Designing a minibinder against a hydrogenase formation protein

The target was a hydrogenase formation protein from Alphaproteobacteria, possibly a single domain of it.

Target sequence: MTDAPALSARIETAFARIAATRMAGVPVMNPALSVAMRGVHRHGGHWVGVLVTPWFMNLLLLPMTDEGPRRVGEKAALALPSGSYEGIWGHEDELGGYWSCSLFSPMFDFADQETAVATADAALAEIMAAPKPDADDDGMATIWAGNPAVPPPAKTEPAPSPSRRALFGLGQTGPWQAGS

Starting binder sequence: MTEKEFYEILEFFSEKLNEYLFGGKKSLLKKAKKSLEEFLKEFRNEISEEKRDLIKKMIEFFKKQLQ

Predicted complex (target, then binder):
């Protein structure tokens, strides 16, 4: 997979098939939405982008190199510029193995495809854009950052996961936000 | 029941659905369906008819996947 548009189209085709088969009749389907893969680009040995579907919006990370076998359903922490995200290892014949991280599920708050796509683009930018003011060691941070042959190292420290509010924070409020 | 609490039920359903889609065992769906059934039994008088119907549809969807 050496071409972002080709990978994007392949992902969209695979998930459109899933929508028509395994997800047919799911009760949280938003009929105003359709499958769209957004912002596919390279980051740290993976293709990264945000997938919009009628039932979820997920961050996807597809490895560029064979990472060996993994159990479908395996969970791991994915280190991205904005923090740590829980990924679930999935597999589709058209795509091979990949990490999927839930950003929105269900998709009821999106009135139309244009809004969902704009949110996906903004979420991806937020996920990938946090500057890392590494305190004092640009050289040392570069050394470790340049070395992952596998999914991100175990960053067990709770880097803030993006809150639903933060991902909606493009001037929109989520369904409900009262502090409990 | 607050809207936040109901949204947590939606997230629970979606999480278990995604785990199953990515290769989880059918036993995961059985447990998730039972949890939704127990929630509905215990809290049905605290949620609107529209929300109860959505939970019932979630239960039926999981039931169908277990066929």
């Amino acid at each position: 997979m050496t071409d972002a548009p080709a990978l994007s189209a392949r992902i969209e085709t695979a998930f459109a098939r899933i929508a028509a088969t395994r997800m047919a009749g799911v009760p949280v389907m938003n009929p105003a939405l359709s499958v769209a893969m957004r912002g596919v680009h390279r980051h740290g040995g993976h293709w990264v982008g945000v997938l919009v579907t009628p039932w979820f919006m997920n961050l996807l990370l597809l490895p560029m190199t064979d990472e060996g076998p993994r159990r479908v359903g395996e969970k791991a922490a994915l280190a991205l510029p904005s923090g740590s995200y829980e990924g679930i290892w999935g597999h589709e014949d058209e795509l091979g193995g990949y990490w999927s991280c839930s950003l929105f599920s269900p998709m009821f708050d999106f009135a139309d495809q244009e809004t969902a796509v704009a949110t996906a683009d903004a979420a991806l930018a937020e996920i990938m854009a946090a500057p890392k003011p590494d305190a004092d060691d640009d050289g040392m941070a570069t050394i470790w950052a340049g070395n992952p042959a596998v999914p991100p190292p175990a960053k067990t420290e709770p880097a803030p996961s993006p809150s639903r509010r933060a991902l909606f924070g493009l001037g929109q409020t989520g369904p409900w936000q009262a502090g409990s | 029941m607050t809207e936040k609490e109901f949204y947590e039920i939606l997230e629970f359903f979606s999480e278990k659905l995604n785990e199953y889609l990515f290769g989880g065992k059918k036993s995961l769906l059985k447990k998730a369906k039972k949890s939704l059934e127990e929630f509905l039994k215990e809290f049905r008088n605290e949620i609107s008819e529209e929300k109860r119907d959505l939970i019932k549809k979630m239960i039926e969807f999981f039931k169908k996947q277990l066929q």

All structures and outcomes here were computed, so each change in binding is a prediction rather than a measurement.

1. The first candidate gave the binder tyrosine in place of Thr2, aspartate in place of Leu10 and phenylalanine in place of Leu54. Thr2 had no lasting contact with the target, Leu10 rested against the target's Pro106 and Phe108, and Leu54 lay on its Pro27. The combination was predicted to be deleterious, and the starting design remained the reference, the design to beat. No reliable binding arrangement emerged. A carboxylate is costly to bury against nonpolar rings, which makes Asp10 a plausible, though unproven, cause.

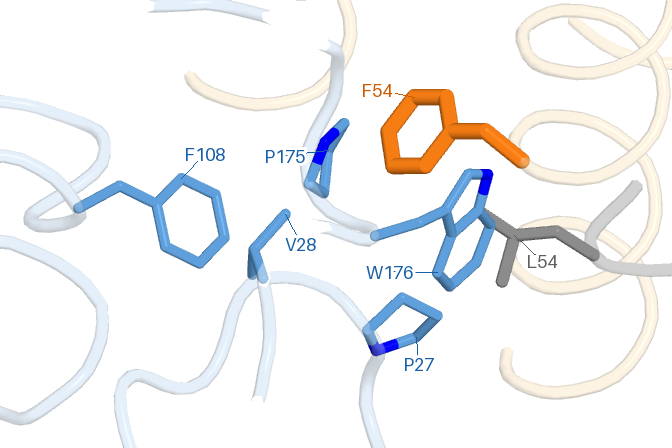
Phenylalanine in place of Leu54 near the target's Pro27, Val28 and Phe108, with the old side chain gray, the new one orange and target residues blue. Dashes in these pictures mark polar contacts in a single prediction; some don't hold up in repeat predictions, and the text doesn't count them.

2. Next came glutamine in place of Glu11, isoleucine in place of Phe22 and tyrosine in place of Phe43. Glu11 had grazed the target's Ser105 and Arg164, Phe22 had covered its Gly90, Tyr98 and Ser100, and Phe43 had stayed clear. Predicted to be strongly beneficial, this candidate became the reference. The binder settled differently, with Gln11 against the target's Pro106, Ile22 against its Ile88, Tyr98 and Ser100, and Tyr43 still uninvolved. The binder's Asn18 gained hydrogen bonds to target Asn58 and Ser102, and its Glu19 reached target Ile88. The smaller, branched isoleucine may have let the first helix sit closer to the target's strands, although no replacement was tested alone.

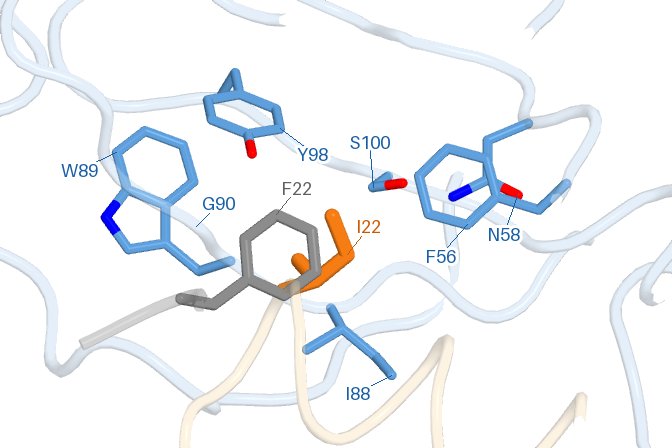
Isoleucine in place of Phe22, with the target's Ile88, Gly90, Tyr98 and Ser100.

3. The sole replacement was histidine in place of Tyr7, whose ring lay against the target's Pro106. The predicted effect was neutral, and the reference was kept. The binder moved, and His7 made no regular contact. Aromatic rings often stack well on proline, but this pairing apparently contributed little, or the movement made up for its loss.

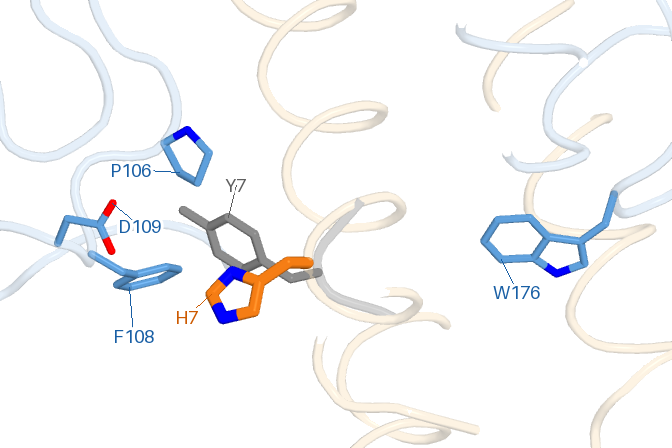
Histidine in place of Tyr7, with the target's Pro106, Phe108 and Asp109.

4. This candidate carried phenylalanine in place of Glu8, threonine in place of Phe13 and tyrosine in place of Gly23. Glu8 had brushed the target's Trp176, Phe13 had no consistent partner in this reference, and Gly23 had skimmed the target's Val72, Gly73, Ile88 and Trp89. The set was predicted to be strongly deleterious and was dropped. The binder could not be placed with any certainty. Tyrosine may have been too large for the space beside glycine, or losing Phe13 may have loosened the binder's own core.

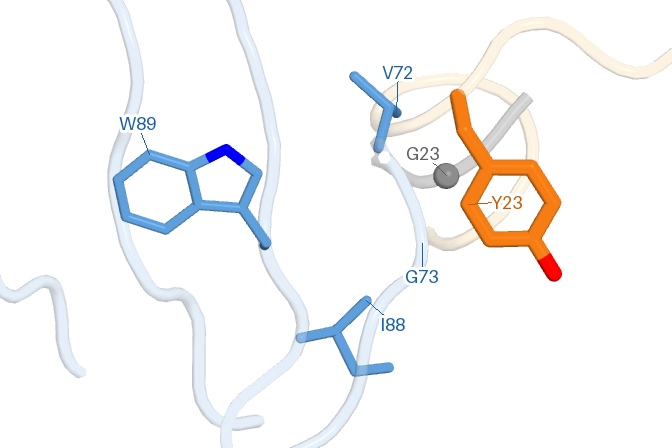
Tyrosine in place of Gly23, with the target's Val72, Gly73, Ile88 and Trp89.

5. The binder received proline in place of Glu5, asparagine in place of Lys16, leucine in place of Gly23 and aspartate in place of Glu38. Of the old residues, only Gly23 had touched the target, lightly, around Val72 and Ile88. A strongly deleterious effect was predicted, so the reference stood. Leu23 met the target's Val72 and Gly73, but the binder shifted, losing the hydrogen bonds of its Asn18 and the salt bridge from its Glu19 to target Lys75. Leucine may have wedged the helix away. Proline, asparagine and aspartate also favor helices less than the residues they replaced.

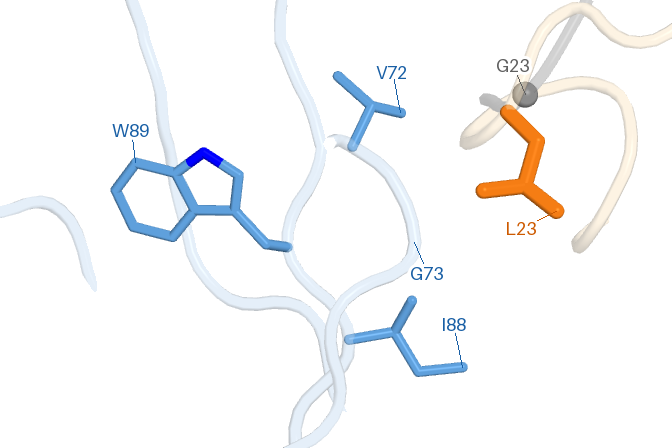
Leucine in place of Gly23, with the target's Val72, Gly73, Ile88 and Trp89.

6. Aspartate in place of Glu19 was combined with tryptophan in place of both Leu54 and Met58. Glu19 had paired with the target's Lys75 and leaned on its Ile88. Leu54 and Met58 had both touched target Pro27, with Met58 also reaching Val28. These replacements were predicted to be strongly deleterious, and none was retained. No dependable complex was obtained. Two tryptophans a helical turn apart could have crowded the target's Pro27 loop, while the shorter aspartate might have fallen short of the lysine.

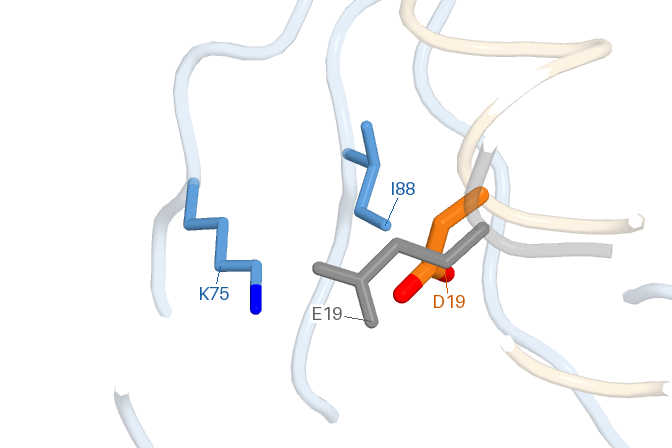
Aspartate in place of Glu19, with the target's Lys75 and Ile88.

7. A single replacement put isoleucine in place of Lys25, a loop residue just past the binder's first helix that had no stable target contact. It was predicted to be beneficial and was carried into the new reference. The binder adjusted its position, and Ile25 lightly touched the target's Gly73. So faint a contact hardly explains the gain. Removing a positive charge near target Lys75, or stiffening the loop with a branched residue, may have helped.

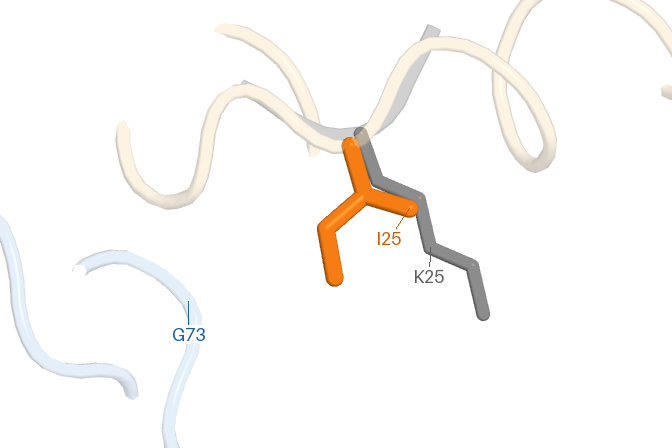
Isoleucine in place of Lys25, with the target's Gly73.

8. Aspartate in place of Asn18 was tried alone. The asparagine had rested on the target's Phe56 and hydrogen-bonded to its Asn58 and Ser102. The prediction was strongly deleterious, leaving the reference unchanged. Asp18 stayed against Phe56 but bonded to target Ser105 instead. As the binder moved, its Glu15 lost a hydrogen bond to target Ser102 and its Met58 left target Val28. Aspartate has a charge and lacks asparagine's side-chain hydrogen-bond donor, so it probably could not sustain this reference's polar network.

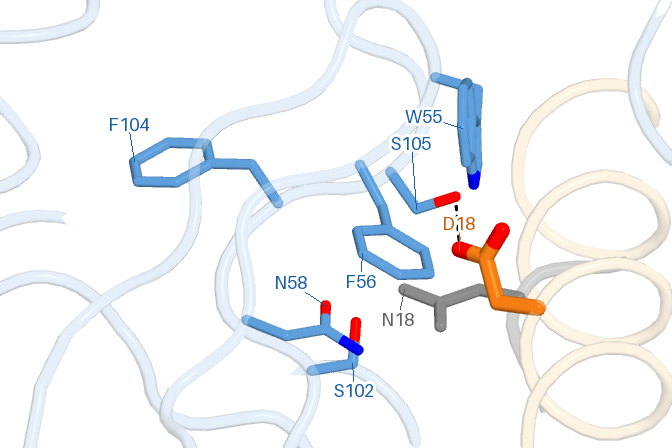
Aspartate in place of Asn18, with the target's Phe56, Asn58, Ser102 and Ser105.

9. Here the binder had valine in place of Leu10, aspartate in place of Phe12, alanine in place of Ser14 and isoleucine in place of Ala32. Leu10 had contacted the target's Phe108, and Phe12 its Leu167 and Phe168. Ser14 had sat against target Ser105 and Pro106, with a backbone hydrogen bond to the serine, while Ala32 had no partner. The candidate was set aside, predicted to be strongly deleterious. In the altered complex, Ala14 preserved the serine's contacts and Ile32 made none, but Val10 only grazed target Val28 and Phe108, and Asp12 lost its hold. The binder's Phe13 gained target Pro27 and Val28, while its Met58 lost Val28. Weaker nonpolar packing at positions 10 and 12 seems the likeliest explanation.

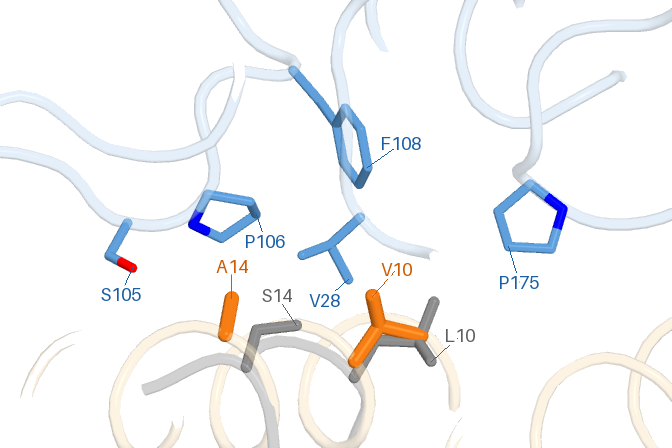
Alanine in place of Ser14 and valine in place of Leu10, with the old binder overlaid on the new arrangement beside the target's Ser105, Pro106 and Phe108.

10. The replacements were isoleucine in place of Lys4, glutamine in place of Glu5, methionine in place of Phe13 and leucine in place of Met58. Lys4 and Glu5 had been clear of the target, Phe13 now touched its Leu167, and Met58 lay on its Pro27 and Val28. Together they were predicted to be strongly deleterious and were discarded. Positions 4 and 5 stayed clear, Leu58 kept the same partners, and Met13 met target Val28. However, the binder's Tyr7 and Gln11 slipped off target Pro106, and its Glu15 lost target Ser102. Perhaps the Phe13 ring had helped position the first helix.

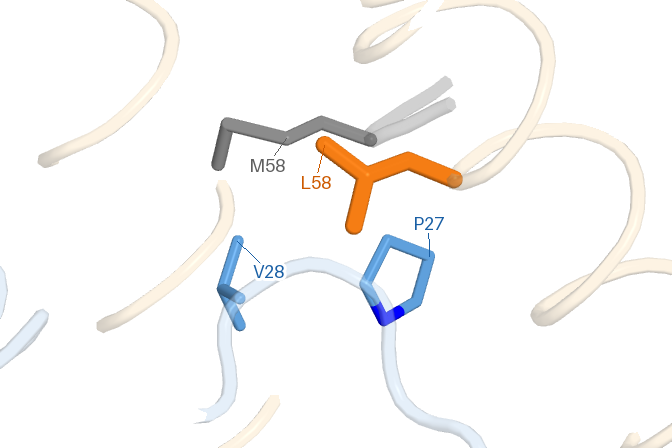
Leucine in place of Met58, with the target's Pro27 and Val28.

11. Aspartate in place of Asn18 returned, alongside threonine in place of Gly23, aspartate in place of Ser35 and arginine in place of Glu42. Asn18 had engaged the target's Phe56, Asn58 and Ser102. Gly23 had skimmed the target's Val72, Gly73, Ile88 and Trp89, Ser35 had brushed its Leu167 and Leu170, and Glu42 had stayed clear. This combination was predicted to be beneficial, and all four replacements entered the reference. Asp18 again touched target Phe56 and bonded to Ser105, Thr23 nestled against target Gly73 and Ile88, and neither Asp35 nor Arg42 held a contact. The binder's Ile22 gained a backbone-to-backbone hydrogen bond with target His91, and its Ile25 reached target Val72. Against these gains, binder Ser14 and Glu15 lost their hydrogen bonds to the target's serines, and binder Leu21 left target Phe56. Since Asp18 alone had been unfavorable, its companions evidently offset or altered its effect. Compact Thr23 was the likeliest contributor, perhaps filling a space too tight for leucine or tyrosine.

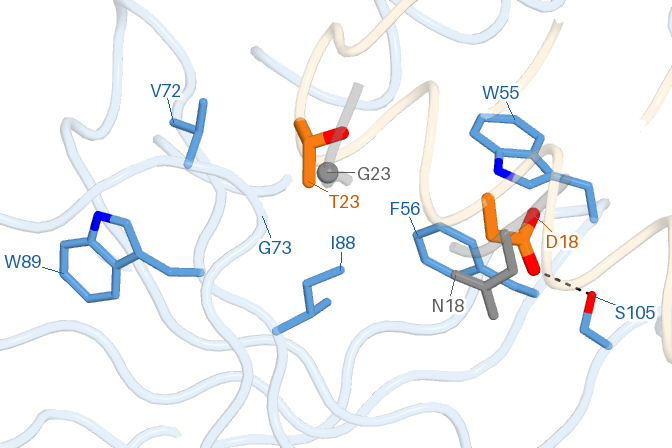
Aspartate in place of Asn18 and threonine in place of Gly23, with the target's Phe56, Gly73, Ile88 and Ser105.

12. This candidate had only arginine in place of Lys64, a third-helix residue with no persistent target contact. The exchange was predicted to be neutral and was not adopted. Arg64 just reached the target's Ala24 and Gly25. Keeping the same charge at the rim of the interface presumably changed little.

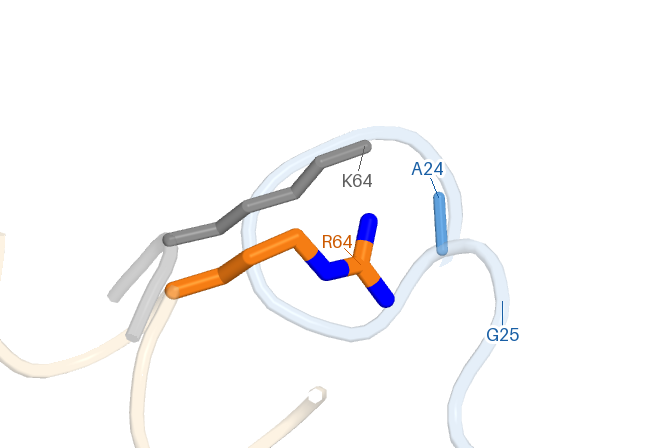
Arginine in place of Lys64, with the target's Ala24 and Gly25.

13. Leucine in place of Met58 was now examined by itself, the methionine having touched the target's Pro27 and Val28. With a neutral prediction, the reference kept methionine. Leu58 held on to Pro27 but not Val28, suggesting that either medium-sized nonpolar side chain would serve. This also hinted that candidate 10 had suffered from its other replacements, although the reference had since changed.

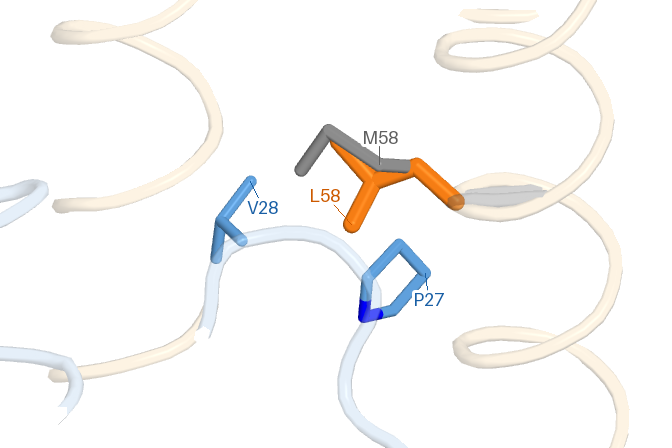
Leucine in place of Met58, with the old binder overlaid on the new arrangement beside the target's Pro27 and Val28.

14. The binder took tryptophan in place of Phe12, glutamine in place of both Leu21 and Arg42, and leucine in place of Phe61. Phe12 had touched the target's Phe168, and Leu21 had sat among its Ile18, Arg22, Met23 and Trp55. Arg42 had no partner, while Phe61 had spanned target Met23, Gly25, Val26 and Pro27. The result was predicted to be strongly deleterious, and the reference held. Trp12 reached target Leu167 as well as Phe168, Gln42 brushed target Trp176, and Gln21 stayed in its pocket, hydrogen-bonding to target Trp55. Leu61, however, kept only target Val26, and the displaced binder lost contacts from its Leu10 and Ser14 to the target's Ser105–Phe108 loop. The new hydrogen bond probably could not repay a polar group in a greasy pocket and the loss of a broad ring.

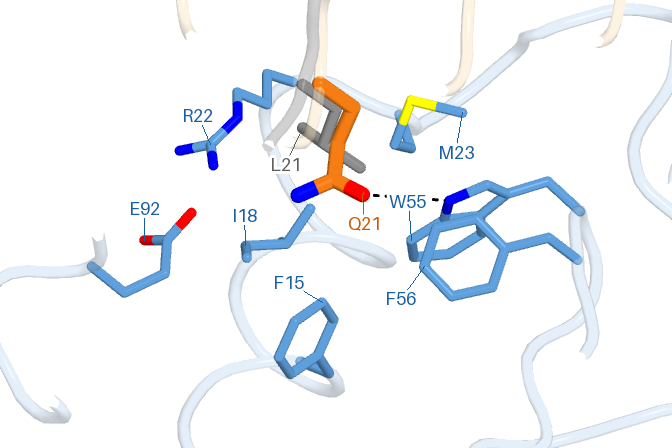
Glutamine in place of Leu21, with the target's Ile18, Arg22, Met23 and Trp55.

15. Leucine in place of Lys4 came with alanine in place of Tyr7 and phenylalanine in place of Lys57. Lys4 had stayed off the target, Tyr7 had lain on its Pro106, and Lys57 on its Pro27. The trio was predicted to be strongly deleterious and went no further. Phe57 still touched Pro27, while Leu4 and Ala7 had no partners. The binder shifted, pulling its Leu10 from target Val28 and its Leu21 from target Ile18 and Arg22. Histidine had lost the Pro106 contact without penalty, so that loss alone was an unconvincing explanation, and the cause remained unclear.

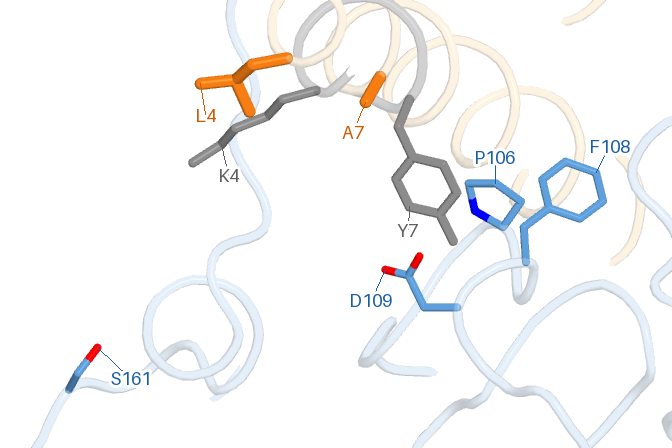
Alanine in place of Tyr7 and leucine in place of Lys4, with the target's Pro106, Phe108 and Asp109.

16. This candidate introduced isoleucine in place of Glu5, tyrosine in place of both Ile22 and Ile25, and phenylalanine in place of Arg42. Ile22 had touched the target's Tyr98 and Ser100 and bonded through its backbone to target His91. Ile25 had rested on target Val72, and the other two had no partners. The predicted effect was strongly deleterious, so nothing was carried forward. New contacts did form: Ile5 with target Leu170, Phe42 with target Gly174 and Pro175, and binder Phe13 with the target's Val26–Val28 stretch. Tyr22 touched target Ile88 and hydrogen-bonded to Asn58 and Ser100. Yet the His91 bond vanished, Tyr25 only grazed Val72, binder Tyr7 and Ser14 left target Pro106, and binder Asp18 lost target Ser105. A ring at position 22 may have pushed the helix out of place, consistent with the earlier gain when Phe22 was replaced.

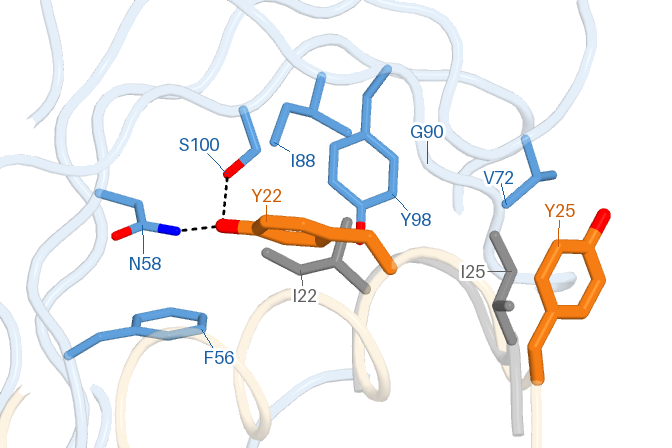
Tyrosine in place of both Ile22 and Ile25, with the target's Asn58, Val72, Ile88, Tyr98 and Ser100.

17. The binder was given valine in place of Tyr7, tyrosine in place of Phe13, serine in place of Glu15 and leucine in place of Phe61. Tyr7 had touched the target's Pro106, Phe13 had no regular partner here, Glu15 had formed a salt bridge with target Arg164, and Phe61 had covered the target's Met23–Pro27 loop. Predicted to be strongly deleterious, the candidate did not displace the reference. It yielded no trustworthy binding geometry. Serine could not supply the ion pair, and Leu61 had appeared in an unfavorable set before, so either may have contributed.

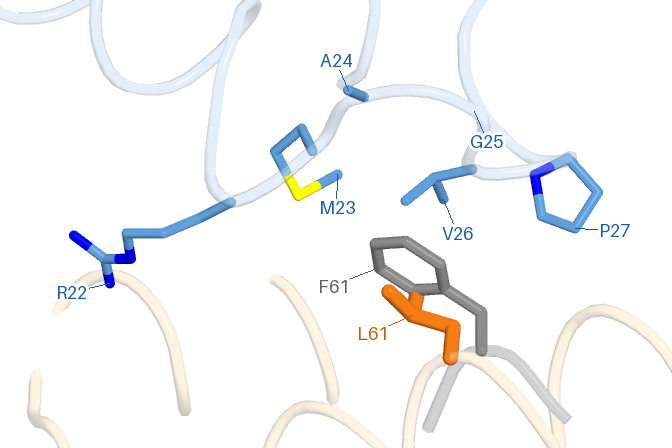
Leucine in place of Phe61, with the target's Met23, Gly25, Val26 and Pro27.

18. Methionine in place of Glu19 was joined by asparagine in place of Asp35 and tyrosine in place of Arg42. Glu19 had leaned on the target's Ile88, and the other two had held no contact. The change was predicted to be deleterious and was not kept. Met19 only brushed Ile88, Asn35 grazed target Gln172 and Trp176, and Tyr42 found no partner. The binder moved, and its Leu10 lost target Val28, Pro106 and Phe108. That lost packing could account for the outcome, but the contacts did not reveal which replacement caused it.

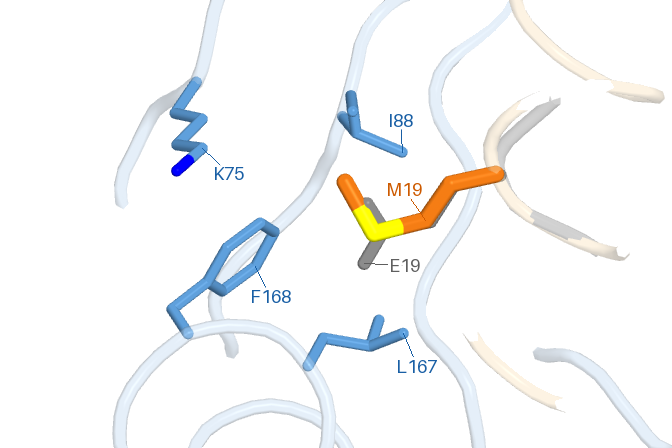
Methionine in place of Glu19, with the target's Lys75 and Ile88.

The best design overall was candidate 11, predicted with a confident interface to bind far better than the start. It carried Gln11, Ile22 and Tyr43 from candidate 2, Ile25 from candidate 7, and its own Asp18, Thr23, Asp35 and Arg42.

Final binder sequence: MTEKEFYEILQFFSEKLDEYLITGIKSLLKKAKKDLEEFLKRYRNEISEEKRDLIKKMIEFFKKQLQ

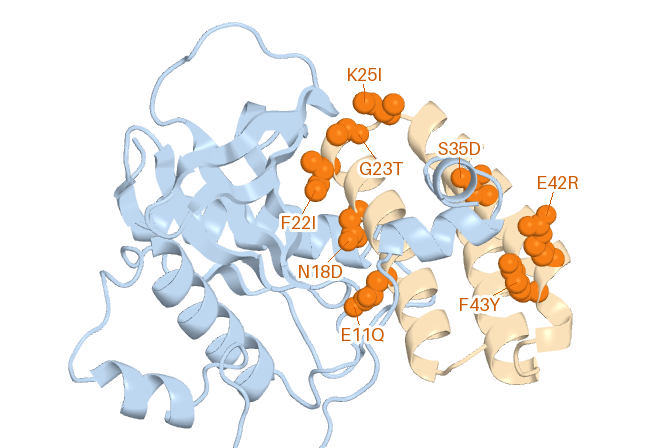
The whole final complex, with the target pale blue, the binder pale orange and the side chains that differ from the start as orange spheres.

The predictions favored a mostly nonpolar interface carried by the binder's first and third helices, though most positions were only changed in combination. On the first helix, they favored leucine at position 10 against the target's Val28, Pro106 and Phe108, an aromatic ring at 12 against its Phe168, and leucine at 21 in the pocket lined by its Ile18, Met23 and Trp55. Where that helix ended at the target's strands, they favored branched side chains: isoleucine at 22 and 25 and threonine at 23. On the third helix, the target's Met23–Val28 loop suited phenylalanine at binder position 61 and methionine or leucine at 58.

Polar contacts in the best model included binder Glu15 with target Arg164 and binder Asp18 with target Ser105, but that aspartate was favored only together with its companion replacements. Histidine at binder position 7 and arginine at 64 were tolerated. The predictions argued against sets that put charged or polar groups at binder positions 10, 12 or 21, large side chains at 22, 23, 54 or 58, or something smaller at 61. They did not favor new contacts that came at the price of displacing the first helix from the target's Pro106 loop.